Side-chain substitutions in a minibinder against Fusobacterium YaaA

A loop phenylalanine was the only aromatic residue at the binding site on the S4 domain-containing protein YaaA from Fusobacterium. With a valine and an isoleucine, it formed a nonpolar patch bordered by charged side chains. All structures and effects on binding were computed rather than measured.

Target sequence: MKEIEKIKISTDFIKLDQFLKWVAVCDSGSEAKDIIISNKVKVNDEIEIRRGRKLYPEYKIEVFNRIFIIE

Starting 76-residue minibinder: MKLSRKRQERLFSIIIRNGIRTVLREAEKQGKSLSKEEIFEEVMKIAASDVNSFASSPDMKERFERKARNKVKNLQ

Backbone model:
Amino acid sequence: MKEIEKIKISTDFIKLDQFLKWVAVCDSGSEAKDIIISNKVKVNDEIEIRRGRKLYPEYKIEVFNRIFIIE
Amino acid sequence: MKLSRKRQERLFSIIIRNGIRTVLREAEKQGKSLSKEEIFEEVMKIAASDVNSFASSPDMKERFERKARNKVKNLQ
Repeated sequence: MKEIEKIKISTDFIKLDQFLKWVAVCDSGSEAKDIIISNKVKVNDEIEIRRGRKLYPEYKIEVFNRIFIIE
Repeated sequence: MKLSRKRQERLFSIIIRNGIRTVLREAEKQGKSLSKEEIFEEVMKIAASDVNSFASSPDMKERFERKARNKVKNLQ
């Protein structure tokens, strides 16, 4: 039973690798890259392998055992 | 995709760190205090699907489990 974490952003969008650092899934861009290219991240229910994917409000991000929704 | 042994170990560390955070957050939400052994067991349960993406070899599972046990042992 996974809890959804709602994340507010003050910009129009945030890039996936920056997002993973922002929510403390990882500590560096190198870690973010490893996670993303290893098929560990879903954006809106689809595997995303682009570290520069732009994430907008209402997007859902799943990585490991954590689910995020951008507000 | 096949990761180098070094990148495998780094990914293990990330998975374990996120698993521990999840277990502790859920325990706090329920007003529970978990022993280190209980934390380890819960981490292994929630990380199972993440680990399966590296293939299901017994060697990979043993390496992950050993790393998880060490990280939980060292929790403050």

The binder's first helix lay across this patch (target V25, I35 and F64), and its second passed target K40 and N65. Each mutant was made from the template, meaning the best design so far, and its substitutions were carried forward only if it ranked better.

The first mutant combined R25K and A47S. Binder R25, in the first helix, formed a salt bridge with target E5 but lay near the like-charged target R66, while A47, in the second, had no stable contact. The pair ranked better and was kept. K25 paired with target E3, and binder R21 took over E5. This rearrangement may have eased repulsion, although neither substitution was tested alone.

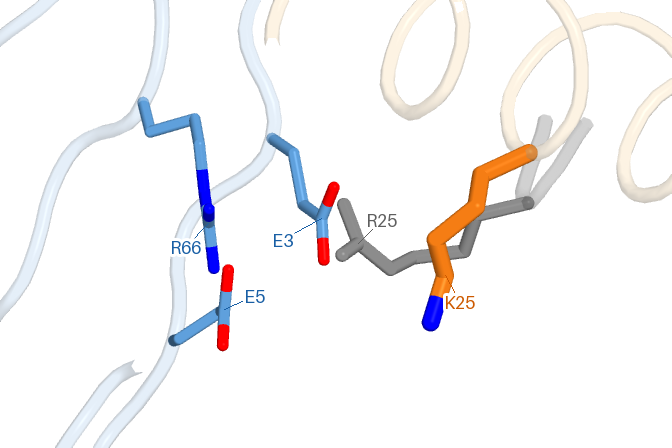
R25K beside target E3, E5 and R66, with the old side chain gray, the new one orange and target residues blue. These views use one predicted model apiece and draw its polar contacts as dashes; the text goes by what most predictions agree on, which may be fewer bonds.

R17Y, S53Y and F54Q were introduced together. Binder R17, in the first helix, paired with target D27 and E31, while in the second S53 hydrogen-bonded to target K40 and F54 rested against it. The combination was computed to be unfavorable. Y17 only grazed target A24 and V25, and the other new residues made no lasting contact. Binder D50 and N52 engaged K40 instead, apparently without making up the loss.

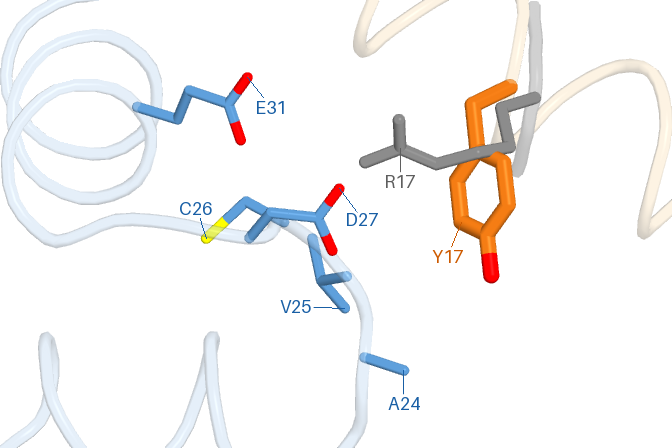
R17Y with target A24, V25, C26, D27 and E31.

L11R replaced a first-helix leucine that lay against target I35. It was predicted to impair binding severely, and the binder could not be placed reliably. The likely cause was the cost of burying a charge against nonpolar surface.

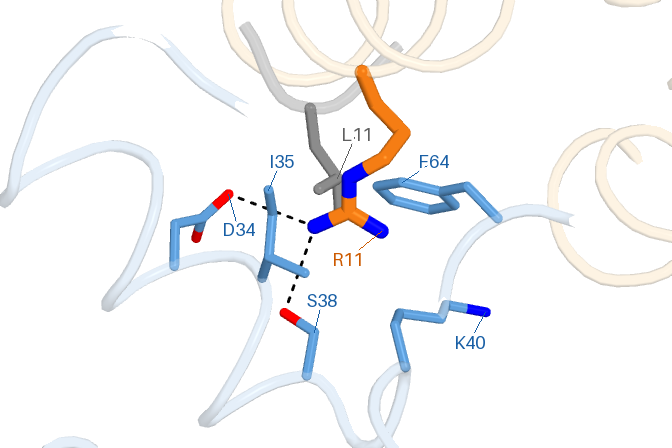
L11R with target D34, I35, S38, K40 and F64.

F54I exchanged the ring resting on target K40 for a smaller, branched side chain. The mutant ranked better and became the template. I54 still met K40, while binder R7 gained packing against target D34 and I37, and binder L11 against D34. Less bulk may have let the first helix settle more closely.

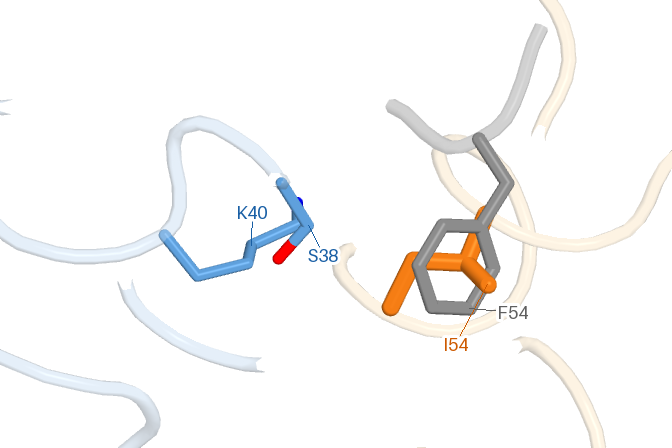
F54I beside target S38 and K40.

R7W altered the first-helix arginine that now lay along target D34 and I37 and formed a salt bridge with D34. It was computed to be strongly unfavorable. Tryptophan preserved the packing but not the bridge, and the one between binder D50 and target K40 also disappeared. Charge therefore seemed to matter more here than surface coverage.

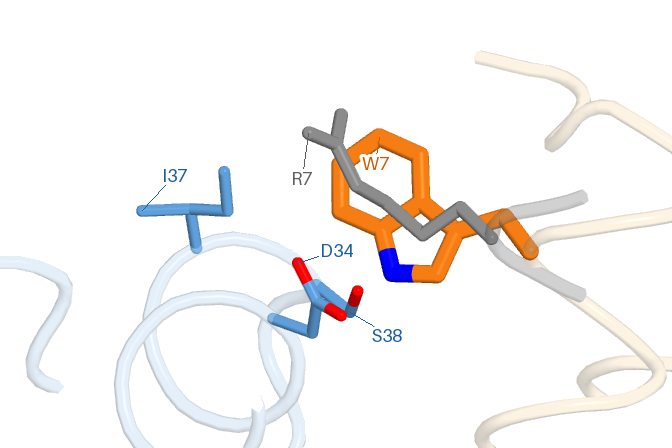
R7W with target D34, I37 and S38.

The next mutant carried R10K, R21Q and K25N, all in the first helix. R10 paired with target D34, R21 leaned on target R66, and K25 only brushed target E5 in this template. The mutant ranked worse. K10 scarcely reached D34, Q21 and N25 had no stable partners, and binder R7 lost its packing. Less positive charge facing acidic residues was a plausible cause, though no single substitution could be blamed.

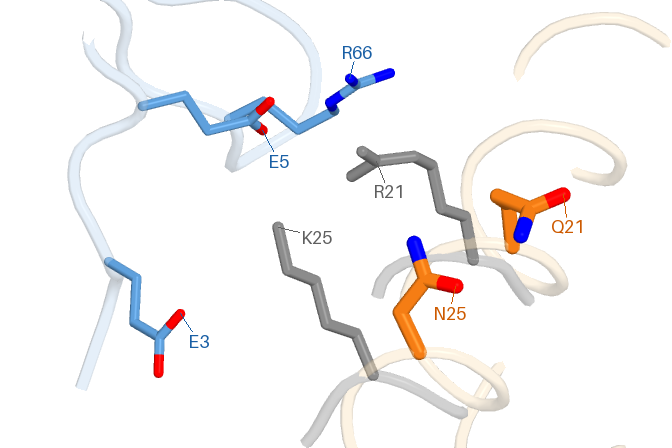
R21Q and K25N near target E3, E5 and R66.

R10N, L11K and R21A changed the arginine paired with target D34, the leucine against target D34 and I35, and the arginine beside target R66. Binding was predicted to be greatly impaired, and no dependable complex emerged. A charge at position 11 could have sufficed, as with L11R, but the lost arginines may have contributed.

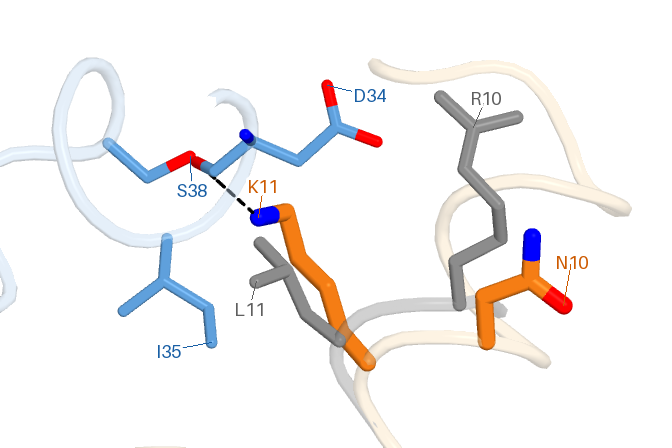
L11K and R10N with target D34, I35 and S38.

I15M replaced a first-helix isoleucine in contact with target F64. This substitution was computed to be favorable and was retained. M15 stayed against F64, binder L11 extended its packing to target S38, and binder D50 lost contact with F64. The flexible, unbranched methionine may have fitted the ring more easily.

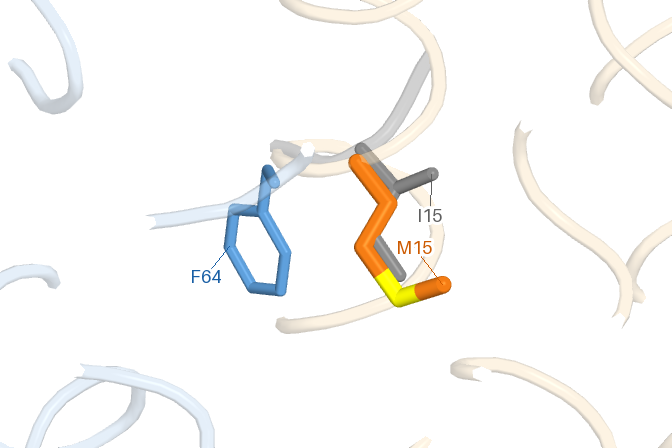
I15M beside target F64.

L11Y, R17E and N18R were then combined. L11 touched target D34, I35 and S38, R17 paired with target D27 and E31, and first-helix N18 hydrogen-bonded to target R66 and the backbone of target V25. The mutant ranked far worse, with no reliable binding geometry. Crowding by tyrosine, a glutamate facing acidic residues and an arginine near R66 were all possible causes.

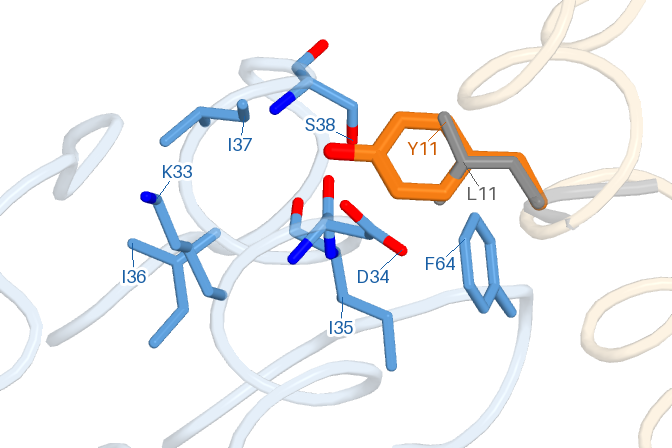
L11Y superimposed on the template's pose, with nearby target residues including D34, I35, S38 and F64.

R10H was paired with L11R, altering the binder's salt bridge to target D34 and the adjacent leucine over target I35. The result was computed to be highly unfavorable, and the binder's position was uncertain. Because L11R had behaved similarly alone, little could be inferred about histidine.

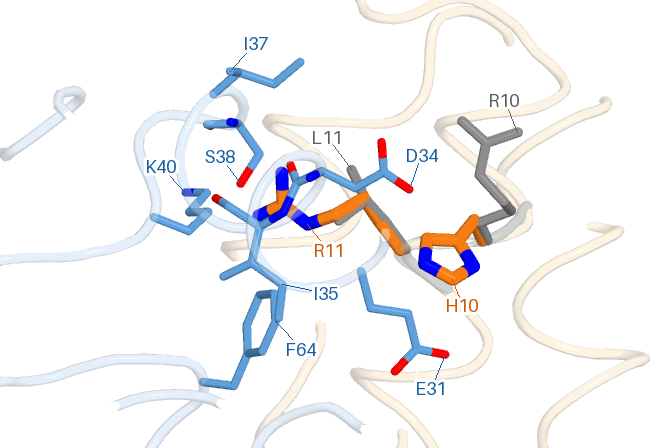
L11R and R10H overlaid on the template's pose, near target residues including E31, D34, I35 and F64.

L11M and M15L swapped two nonpolar binder residues, the leucine against target D34, I35 and S38 and the methionine against target F64. The swap ranked far worse. M11 touched D34, I35 and F64 but not S38, and L15 still met F64. These modest shifts did not explain so large an effect, though they suggested that shape mattered as well as hydrophobicity.

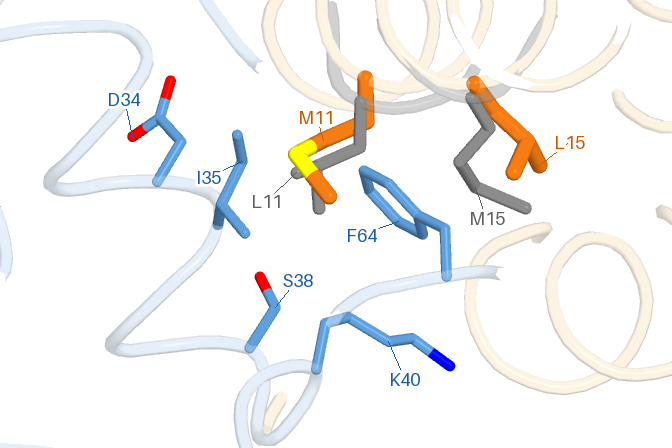
L11M and M15L with target D34, I35, S38, K40 and F64.

K25L and D50I each replaced a salt-bridging residue, K25 with target E3 and second-helix D50 with target K40. Together they were predicted to impair binding sharply, and no trustworthy arrangement was obtained. Removing a charge pair from each helix may have left the binder poorly anchored, but the two effects were not separated.

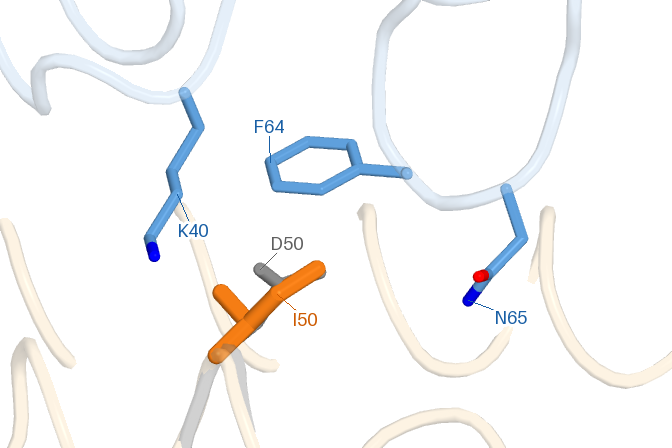
D50I placed on the template's pose, with target K40, F64 and N65.

I16V, K29R and Q30N changed three first-helix residues that had no persistent target contact in the template. The set was predicted to improve binding, and all three were carried forward. Only R29 reached the target, lying against E3. Arginine's longer reach may have helped, although indirect effects of the other two could not be excluded.

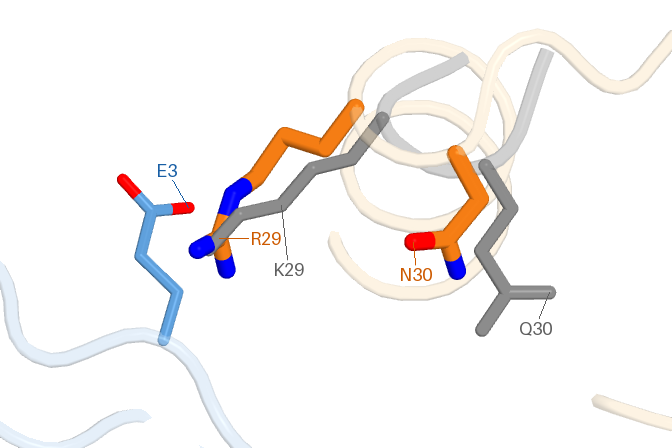
K29R and Q30N near target E3.

I14V, K25R and E26A followed, also in the first helix. I14 sat against target E31, I35 and F64, K25 paired with target E3, and E26 lightly touched target M1. This mutant ranked better and became the template. V14 kept the isoleucine's partners and added target V25, R25 held E3, and A26 had no stable contact. A closer fit on the patch or less negative charge near E3 could have been responsible. Since exchanges in both directions at position 25 occurred in improved mutants, neither lysine nor arginine was clearly preferred.

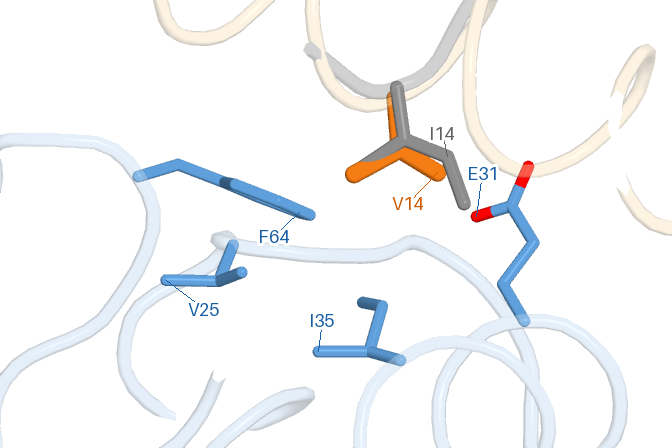
I14V with target V25, E31, I35 and F64.

R17H replaced the binder arginine that bridged target D27 and E31. Predicted binding was essentially unchanged, so the template was retained. H17 merely skimmed target A24, and binder L3 lost contact with target S38. The two salt bridges apparently added little, perhaps because water competed for the charges.

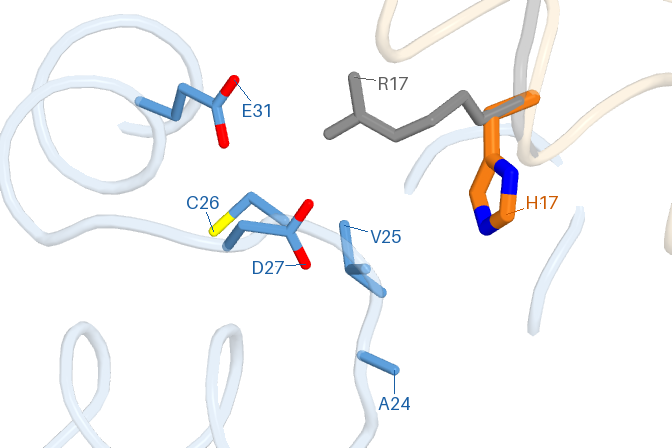
R17H with target A24, V25, C26, D27 and E31.

R17N put a small amide in place of the same partner of target D27 and E31. It was computed to be about neutral and was not adopted. N17 made no lasting contact; binder R10 gained packing on target E31, while V14 lost target I35 and L3 lost target S38. This tolerance suggested that the earlier R17Y mutant had suffered from tyrosine's bulk or its accompanying substitutions, more than from the missing bridges.

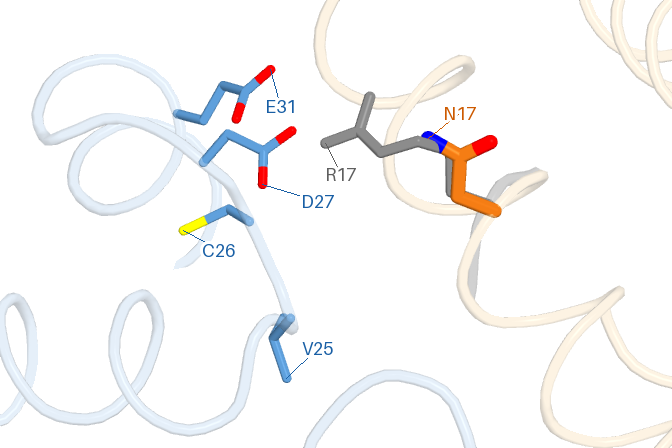
R17N with target V25, C26, D27 and E31.

L11F and M15Q changed the binder leucine against target D34 and I35 and the methionine against target F64. The pair was predicted to impair binding greatly. F11 touched target I35, S38, K40 and F64 but not D34, and Q15 remained on F64. The larger ring may have displaced the helix, or the polar amide may have suited F64 poorly.

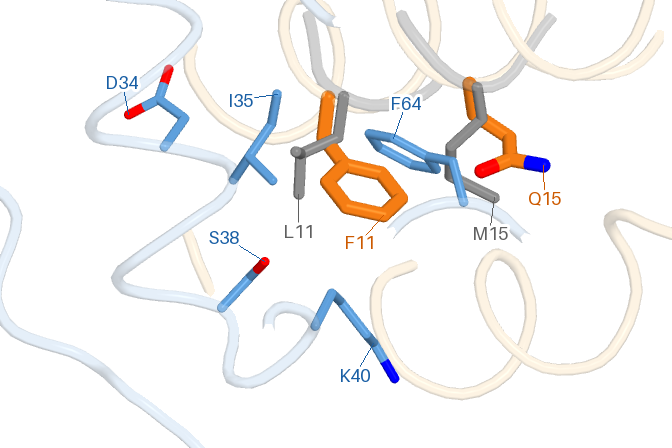
L11F and M15Q with target D34, I35, S38, K40 and F64.

The best design overall carried I14V, I15M, I16V, E26A, K29R, Q30N, A47S and F54I, with position 25 back at arginine. It ranked far better than the start, and its interface was predicted with confidence.

Final sequence: MKLSRKRQERLFSVMVRNGIRTVLRAAERNGKSLSKEEIFEEVMKISASDVNSIASSPDMKERFERKARNKVKNLQ

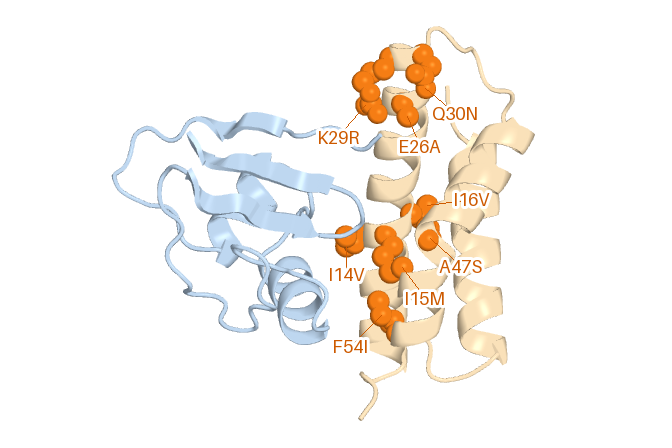
The whole final complex, with the target pale blue, the binder pale orange and side chains that differ from the start as orange spheres.

The predictions favored a closely fitted nonpolar core of binder L11, V14 and M15 over target V25, I35 and F64. Position 11 appeared the most demanding: every mutant that replaced its leucine ranked far worse, although only arginine was tested alone. Methionine was preferred to isoleucine at 15, and isoleucine to phenylalanine at 54, against target K40. Beside the core, binder N18 supplied hydrogen bonds to target R66 and the V25 backbone, though its contribution was never isolated.

Around this core, the favored designs placed binder R7 and R10 at target D34, basic residues at 25 and 29 near target E3, and binder D50 and S53 at target K40. Of these, R7 had the most direct support, whereas position 17 tolerated histidine or asparagine despite losing its salt bridges. The predictions argued against charged or aromatic residues at 11, against trading the charge at 7 for bulk, and against making 25 and 50 nonpolar together.